Interviewer: The target is an ATP-cone domain-containing protein from Clostridium: MNIIKKTGRIEEFQTSKIRQSLLSASQEATEPLSDAELKLIEKEINNILSKLNKTETSSYEVFAICLNVLKELGFKAICKSYLEGSISF

The starting antibody Fv has heavy (HC) and light (LC) chains, each numbered sequentially: VH: EVQLVESGGGLVQPGGSLKLSCAASGFTFSRYVMNWVRQAPGKGLEWVARIDPYSDPDDTYYADSVKDRFTISRDDSKNTAYLQMNNLKTEDTAVYYCARPLGGGGREIKYWGQGTLVTVSS VL: QTVVTQEPSLTVSPGGTVTLTCGSSTGAVTTTHPANWVQQKPGQAPRGLIGSTNNRLSGTPARFSGSLLGGKAALTLSGVQPEDEAEYYCLLLDNDIWVFGGGTKLTVL

Backbone model:
Amino acid sequence: MNIIKKTGRIEEFQTSKIRQSLLSASQEATEPLSDAELKLIEKEINNILSKLNKTETSSYEVFAICLNVLKELGFKAICKSYLEGSISF
Amino acid sequence: EVQLVESGGGLVQPGGSLKLSCAASGFTFSRYVMNWVRQAPGKGLEWVARIDPYSDPDDTYYADSVKDRFTISRDDSKNTAYLQMNNLKTEDTAVYYCARPLGGGGREIKYWGQGTLVTVSS
Amino acid sequence: QTVVTQEPSLTVSPGGTVTLTCGSSTGAVTTTHPANWVQQKPGQAPRGLIGSTNNRLSGTPARFSGSLLGGKAALTLSGVQPEDEAEYYCLLLDNDIWVFGGGTKLTVL
């Protein structure tokens, strides 16, 4: 599956590229994600993407999926930190 | 309403086997980490096993006391978690509960079943 | 192997205030070790009260509060009622597995 970056570039999507952002957000929230929890989040993201039945996604779509997954899995503080890390106030 | 109903408990001899079931309803079962917790008569609670959603065969976790004897599994099409217990010992005598976390990721345990009694005795 | 330690028993008068504690053998309990509190009344299944150290779960009375206190997780009951007589278990998440404390029997006299 390919991803359209914010710059308009197209590259192959890899969930490993969001792993570090998730870990950083969890450390900022003082609730660090374990390796098992990161794997669970990646599986949920991949499951959602597979059900979309598409060959392309975007950085915005993946970001929205990540926020929803964090919320549904009960990682509320991490979800807030992940959102704040991407949006200037 | 979230409901968890355990079944499959009973009397078994040491070295025997039992398979417990946890029938779930009132939520999207396939999205939740599921746990087994046990309580020996007159004793405290002891965590037994965990299975993550979207299982690869290997996203399972066990207490050291049951590792290699117990196998947790799930069938998302039946909304059911299982605990296969082999080579049972008298110290495995307990009420076995299944438990669901508040969020699917497993950090907060909220919902519990009524439990099923397993008695391991000669 | 992590050991979680709780007071074996505590007594409180109706309307009183009591604090239950939950310590870890590995060091101070912080937000990196999310504490949960579970209530069990005689002959009943357990029920979740508090998650993530201080998150009062749905259905938990406001007189229950969770906190960190002196390197331990703490459950404080303010204005204790006779129906609060129960066993209270702390559990800590350690490397994706749960470790239960031995439980505190709360007697309301």
């Amino acid at each position: 599956m390919n991803i359209i970056k914010k710059t308009g570039r197209i590259e192959e999507f890899q969930t490993s590229k969001i792993r570090q952002s998730l870990l950083s957000a969890s450390q900022e929230a003082t609730e660090p994600l374990s390796d098992a929890e990161l794997k669970l989040i990646e599986k949920e993201i991949n499951n959602i993407l597979s059900k979309l039945n598409k060959t392309e996604t975007s950085s915005y779509e993946v970001f929205a999926i990540c926020l929803n997954v964090l919320k549904e899995l009960g990682f509320k503080a991490i979800c807030k930190s992940y959102l704040e890390g991407s949006i200037s106030f | 309403e979230v409901q968890l109903v355990e079944s499959g408990g009973g009397l078994v001899q040491p070295g025997g086997s039992l398979k417990l079931s946890c029938a779930a309803s009132g939520f999207t079962f396939s999205r939740y980490v599921m746990n087994w917790v046990r309580q020996a008569p007159g004793k405290g609670l002891e965590w037994v096993a965990r299975i993550d959603p979207y299982s690869d065969p290997d996203d399972t976790y066990y207490a050291d006391s049951v590792k290699d004897r117990f196998t947790i599994s799930r069938d998302d099409s039946k909304n059911t978690a299982y605990l296969q217990m082999n080579n049972l010992k008298t110290e495995d005598t307990a009420v076995y509960y299944c438990a669901r976390p508040l969020g699917g990721g497993g950090r907060e345990i909220k919902y519990w079943g009524q439990g099923t009694l397993v008695t391991v005795s000669s | 192997q992590t050991v979680v330690t709780q007071e074996p028993s505590l007594t409180v008068s109706p309307g009183g205030t009591v604090t239950l504690t939950c310590g870890s053998s590995t060091g101070a309990v912080t937000t990196t070790h999310p504490a949960n509190w579970v209530q069990q009344k005689p002959g009943q299944a357990p029920r979740g009260l508090i998650g993530s150290t201080n998150n009062r779960l749905s259905g938990t009375p406001a007189r229950f509060s969770g906190s960190l206190l002196g390197g331990k997780a703490a459950l404080t009951l303010s204005g204790v009622q006779p129906e609060d007589e129960a066993e209270y278990y702390c559990l800590l998440l350690d490397n994706d597995i749960w470790v239960f404390g031995g439980g505190t029997k709360l007697t309301v006299l």

Designer: The structures and binding effects are all predictions rather than measurements, and they may be mistaken.

Interviewer: Consider HC Gly104Pro with LC Pro34Leu and Leu93Arg. Do they raise, lower, or preserve binding?

Designer: They raise predicted binding, and this variant becomes the parent, the design we build on and compare against. In CDR-L3, Arg93 forms a salt bridge with target Glu37, which leucine only grazes. In CDR-L1, Leu34 gains contact with target Glu31, while in CDR-H3, Pro104 trades a backbone hydrogen bond to target Glu72 for packing against Glu72 and Leu73. The charge pairing plausibly helps, but no single substitution can take the credit.

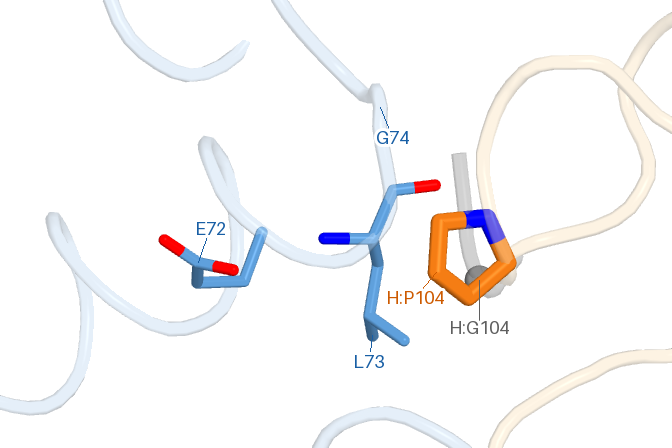
HC Gly104Pro near target Glu72 and Leu73, with the old side chain gray, the new one orange and target residues blue. Each close-up shows one of several predicted models, with close polar atoms joined by dashes; the description keeps to bonds found in a majority of the models.

Interviewer: Would you expect HC Asp56Asn with LC Ser52Phe and Arg93Gly to loosen the binder's hold?

Designer: Yes, the predicted hold loosens greatly. In the parent, HC Asp56 in CDR-H2 pairs with target Lys39 and Lys43, and LC Arg93 with target Glu37. Both binder charges disappear, while CDR-L2 gains a bulky ring where serine brushes target Glu31. The variant has no reliable placement, so blaming lost salt bridges is an inference.

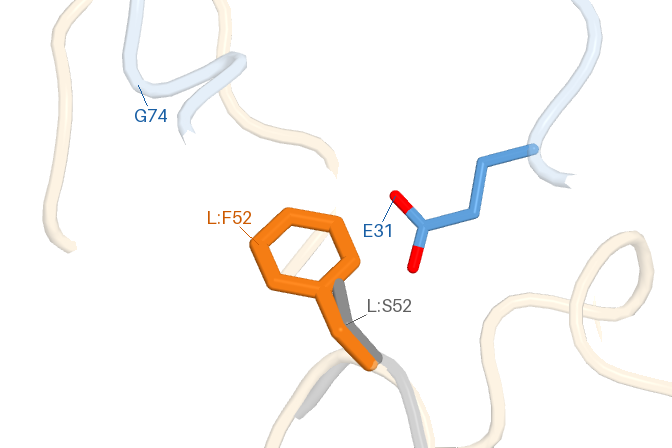
LC Ser52Phe laid onto the parent's pose, near target Glu31 and Gly74.

Interviewer: How do HC Tyr54Trp and LC Leu34Asp affect affinity?

Designer: Predicted affinity falls sharply, and the new contacts are uncertain. The parent's HC Tyr54, in CDR-H2, rests against target Leu40 and Lys43 and hydrogen-bonds to Glu44. Tryptophan is larger and lacks the hydroxyl, while LC Asp34 would put a negative charge beside target Glu31. Either could hurt.

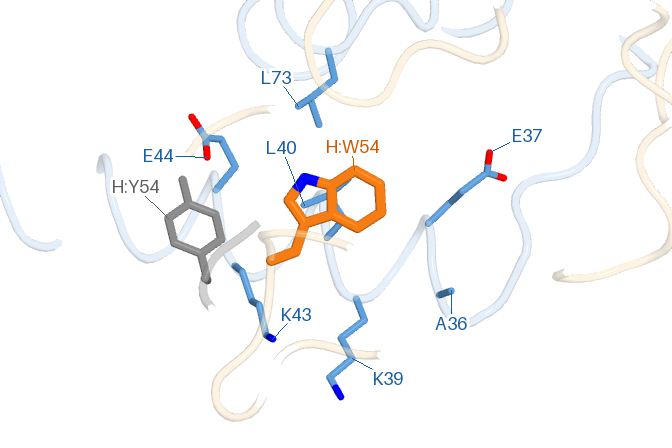
HC Tyr54Trp laid onto the parent's pose, near target Leu40, Lys43 and Glu44.

Interviewer: What's the binding verdict on HC Pro104Tyr with LC Leu57Phe?

Designer: Unfavorable: weaker predicted binding, without a dependable structure. Tyrosine may fit against target Glu72 and Leu73 less neatly than compact, rigid proline. LC Leu57, in CDR-L2, has no consistent target contact, though its substitution could matter indirectly.

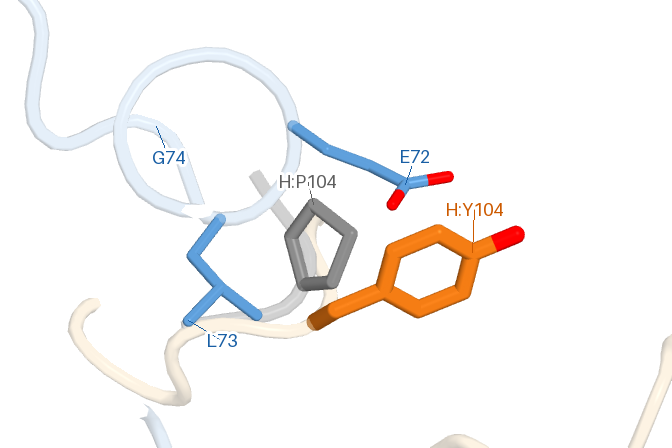
HC Pro104Tyr near target Glu72, Leu73 and Gly74.

Interviewer: Describe how the LC Thr32Gly variant binds compared with the parent.

Designer: It is predicted to bind more tightly and becomes the new parent. This CDR-L1 threonine leans on target Pro32, whereas glycine makes a backbone-to-backbone hydrogen bond with target Thr30. Removing the side chain may let the two loops align better.

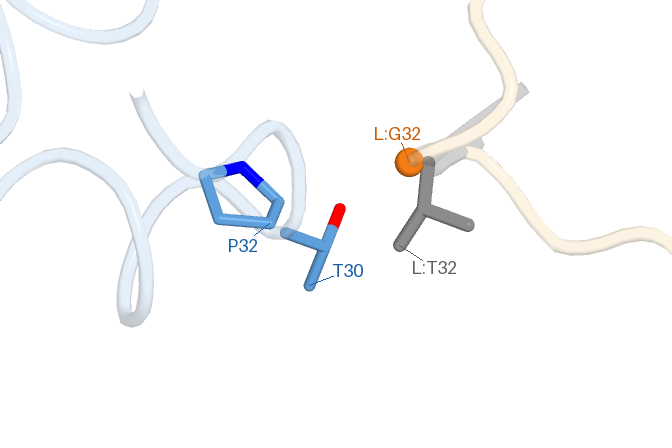
LC Thr32Gly near target Thr30 and Pro32.

Interviewer: Will the target be bound less tightly after HC Gly105Asp?

Designer: Yes, far less tightly, according to the prediction. In CDR-H3, Gly105 hydrogen-bonds through its backbone to the backbone of target Leu73. No clear arrangement emerges for the variant, but in this parent a charged side chain may be hard to accommodate beside that hydrophobic residue.

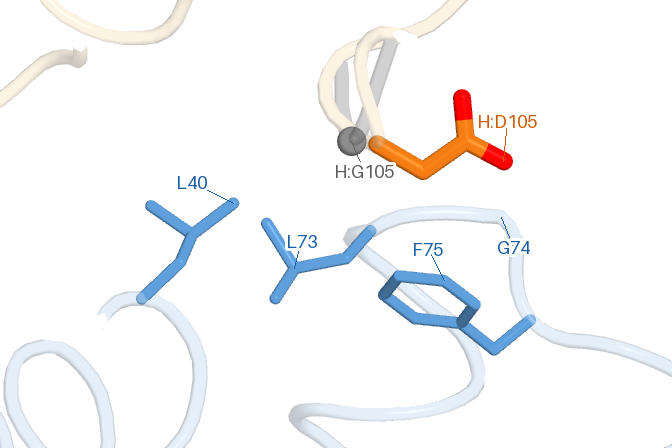
HC Gly105Asp near target Leu40, Leu73 and Phe75.

Interviewer: Consider HC Asp59Gln with LC Arg93Tyr. Is binding raised, lowered, or preserved?

Designer: Predicted binding is lowered greatly. The parent's HC Asp59, in CDR-H2, forms salt bridges with target Lys39 and Lys43, while LC Arg93 pairs with target Glu37 and hydrogen-bonds to the backbone of Pro32. Neutral replacements cannot keep those charge pairs, a likely cost, although their own contacts are unresolved.

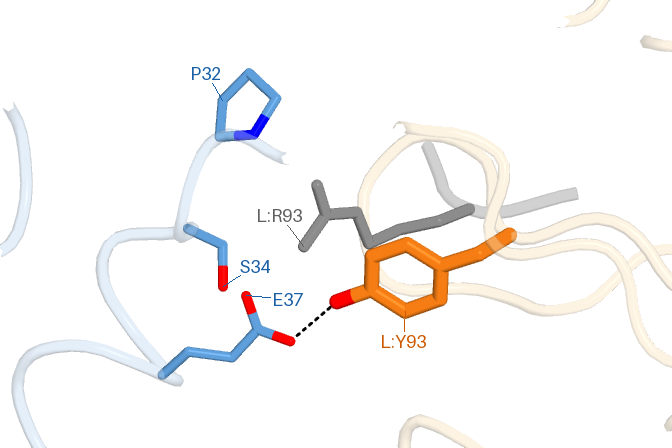
LC Arg93Tyr near target Pro32, Ser34 and Glu37.

Interviewer: Would you expect HC Arg107Glu with LC Gly32Leu to loosen the hold?

Designer: Yes, the computed hold is much looser. In CDR-H3, Arg107 forms salt bridges with target Glu31 and Glu37, hydrogen-bonds to the backbones of Glu31 and Pro32, and lies against Phe75. Glutamate would probably be repelled there, and LC Leu32 may disturb the backbone bond to target Thr30. The variant's placement is too uncertain to confirm either.

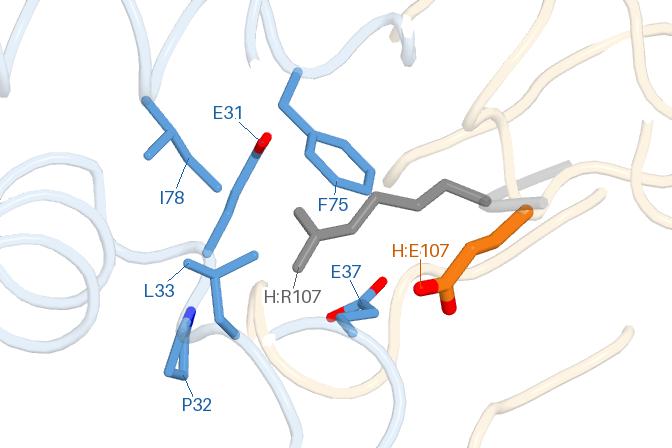
HC Arg107Glu laid onto the parent's pose, near target Glu31, Glu37 and Phe75.

Interviewer: Evaluate the effect of HC Gly105Phe on affinity.

Designer: Predicted affinity decreases steeply, leaving no trustworthy picture of the complex. A hydrophobic ring might seem suited to target Leu73, but glycine's contact there runs through the backbone. I infer that this parent has difficulty making that close approach with an added side chain.

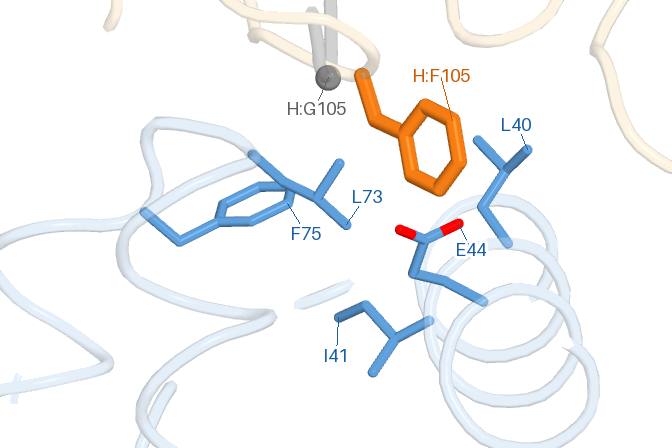
HC Gly105Phe near target Leu40, Leu73 and Phe75.

Interviewer: What's the verdict on HC Arg107Asn?

Designer: Unfavorable: much weaker predicted binding. Asparagine's contacts cannot be assigned, but it is neutral and probably too short to span target Glu31, Glu37 and Phe75. Because this round changes nothing else, it shows that losing the arginine is costly even without a charge reversal.

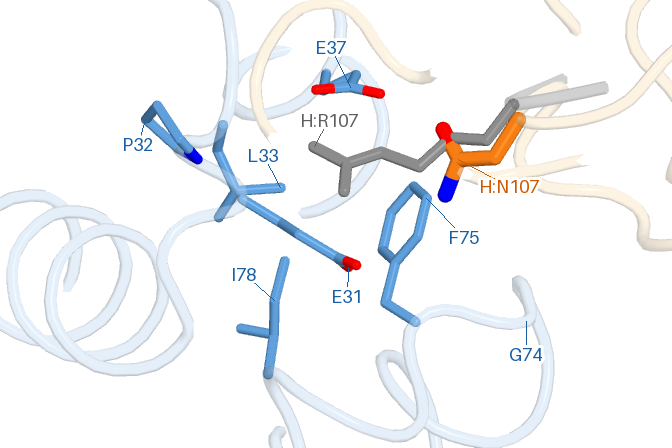
HC Arg107Asn laid onto the parent's pose, near target Glu31, Glu37 and Phe75.

Interviewer: Describe how the variant with HC Gly103Trp, Gly105Trp and Arg107Val compares with the parent.

Designer: It is expected to bind far more weakly, with no well-defined orientation. Large rings replace two CDR-H3 glycines, one skimming target Leu73 and the other bonded to its backbone. Valine also cannot supply arginine's salt bridges. Crowding and lost charge could both contribute.

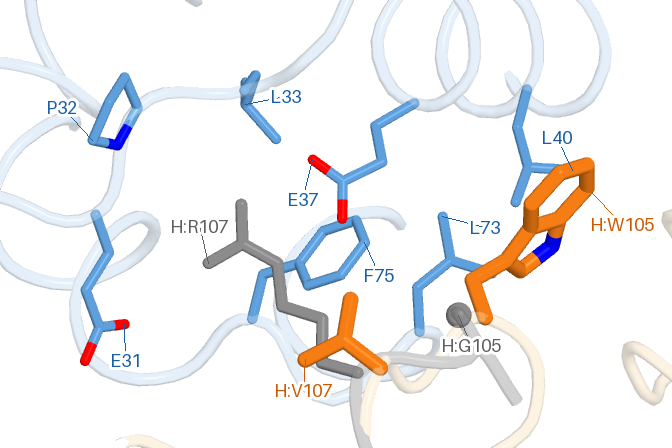
HC Arg107Val and Gly105Trp laid onto the parent's pose, near target Glu31, Glu37 and Leu73.

Interviewer: Will the target be bound less tightly after HC Asp59Gln and Pro104Leu with LC Thr31Asp?

Designer: Yes, less tightly, as modelled. HC Gln59 loses the salt bridges to target Lys39 and Lys43, and HC Leu104 keeps contact with target Leu73 but not Glu72. In CDR-L1, Asp31 hardly reaches target Thr30, giving up threonine's hydrogen bonds and packing.

The losses extend to neighbours: HC Asp56 loses its bridge to target Lys43, LC Gly32 its bond to target Thr30, and LC Leu34 its packing against target Glu31.

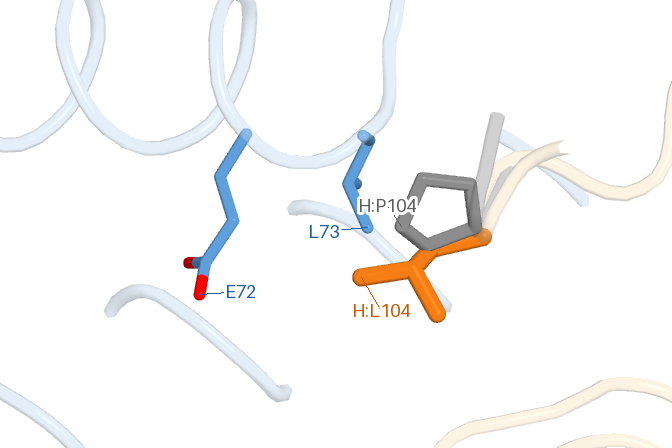
HC Pro104Leu near target Glu72 and Leu73.

Interviewer: Consider HC Pro53Val and Asp59Ser with LC Leu34Tyr. Do they raise, lower, or preserve binding?

Designer: They lower predicted binding by a wide margin. In CDR-H2, Val53 only brushes target Leu40, where proline sits snugly, and Ser59 replaces the salt bridges with a hydrogen bond to target Lys43. LC Tyr34 stays against target Glu31 and adds a bond to the backbone of Pro32, but LC Thr31 and Gly32 both lose hydrogen bonding to target Thr30. The losses apparently outweigh the gain.

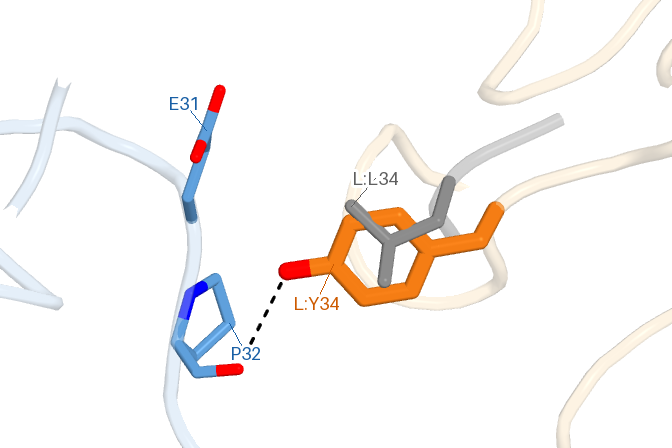
LC Leu34Tyr near target Glu31 and Pro32.

Interviewer: Would you expect HC Asp52Phe with LC Thr31Asn to loosen the hold?

Designer: No, the predicted hold tightens, and both carry forward into the new parent. In CDR-H2, Asp52 scarcely meets target Ala36, whereas phenylalanine covers Ala36, Glu37 and Leu40 on the target helix. LC Asn31 keeps packing and a hydrogen bond with target Thr30, but loses the bond to its backbone. A ring plausibly suits that partly hydrophobic helix face better than an acid, although the two substitutions are not tested separately.

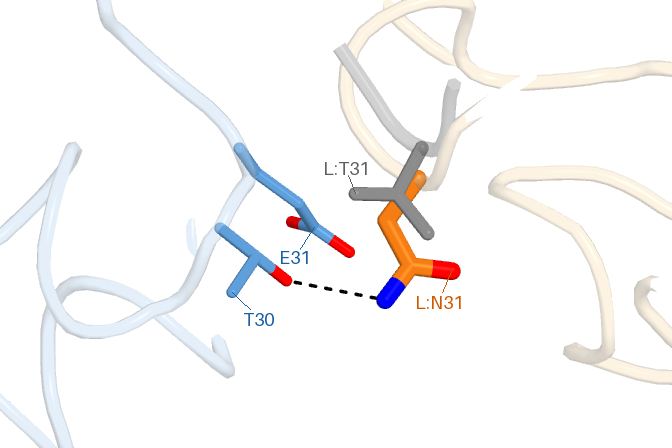
LC Thr31Asn near target Thr30 and Glu31.

Interviewer: Evaluate the effect of HC Pro53Met on affinity.

Designer: There is no discernible effect on predicted affinity, so the parent stays. Methionine lies against target Leu40 as proline does, which may be enough here. HC Phe52 loses contact with target Glu37, and HC Tyr54 a backbone hydrogen bond to target Lys43, without evident cost.

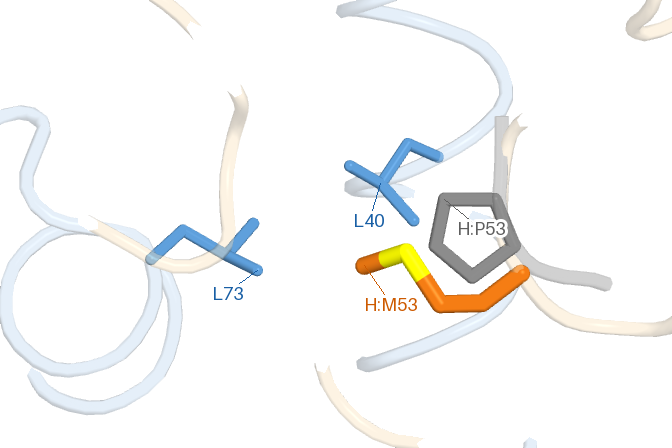
HC Pro53Met near target Leu40 and Leu73.

Interviewer: What's the verdict on HC Phe52Tyr and Gly105Asp with LC Gly32Ala?

Designer: Indifferent: no real change in predicted binding, and the parent is kept. HC Tyr52 still covers target Ala36 and Leu40, though not Glu37. HC Asp105 retains the backbone bond to target Leu73 and adds packing against Phe75, while LC Ala32 swaps the bond to target Thr30 for contact with Pro32.

Elsewhere, LC Asp96 gains hydrogen bonds to the backbones of target Asp35 and Ala36, and the losses include the salt bridge between HC Arg31 and target Glu72. HC Gly105Asp alone is very damaging in an earlier parent, so its effect seems to depend on context. The contacts do not establish why it is tolerated here.

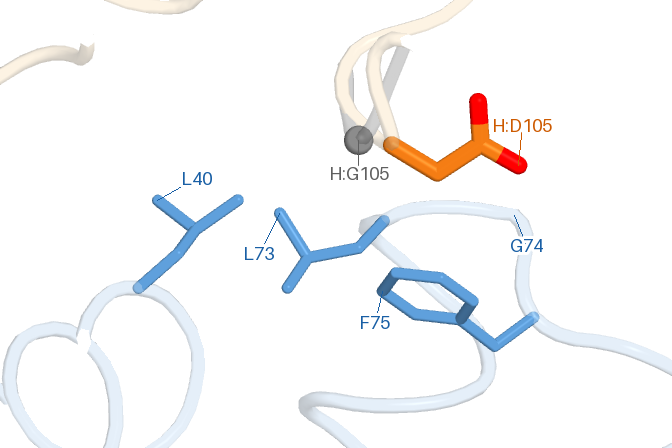
HC Gly105Asp near target Leu73, Gly74 and Phe75.

Interviewer: Which design ranks highest overall?

Designer: The one carrying HC Asp52Phe and Gly104Pro with LC Thr31Asn, Thr32Gly, Pro34Leu and Leu93Arg. Its predicted binding is far better than the starting design's, and its interface is modelled with moderate confidence. Its sequence is: VH: EVQLVESGGGLVQPGGSLKLSCAASGFTFSRYVMNWVRQAPGKGLEWVARIFPYSDPDDTYYADSVKDRFTISRDDSKNTAYLQMNNLKTEDTAVYYCARPLGPGGREIKYWGQGTLVTVSS VL: QTVVTQEPSLTVSPGGTVTLTCGSSTGAVTNGHLANWVQQKPGQAPRGLIGSTNNRLSGTPARFSGSLLGGKAALTLSGVQPEDEAEYYCLLRDNDIWVFGGGTKLTVL

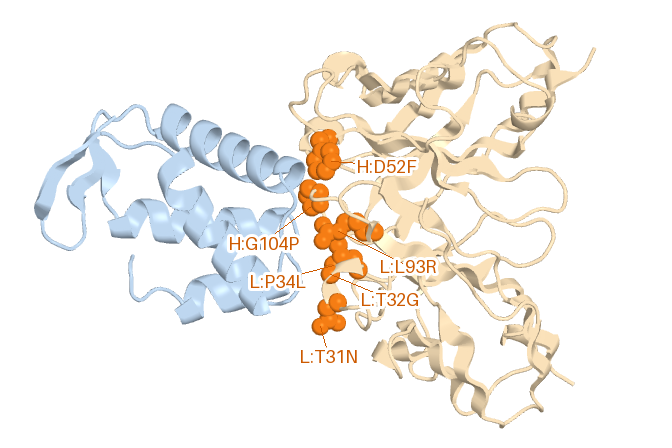
The whole final complex, with the target pale blue, the binder pale orange and side chains that differ from the start as orange spheres.

Interviewer: What does this target want from a binder?

Designer: The predictions favor long, positive side chains at its acidic patch: HC Arg107 for target Glu31 and Glu37, supported by LC Arg93 at Glu37. Along the target helix, they favor aromatic rings at HC 52 and 54, with proline or methionine at HC 53 against target Leu40.

Against the target's loops, they favor close backbone contact, with LC Gly32 at target Thr30, and likewise HC Gly105 at the helix end, target Leu73, beside compact HC Pro104. LC Asn31, Leu34 and Asp96 meet target Thr30, Glu31 and Ser34 respectively, and HC Arg31 pairs with target Glu72.

They disfavor replacing HC Arg107 or putting bulky rings at HC 105, where aspartate is tolerated in only one combination. Removing LC Arg93, neutralizing HC Asp56 or Asp59, and placing acids at LC 31 or 34 also look risky. That evidence comes only from combined substitutions, however, and neither HC aspartate keeps a steady contact in the final model.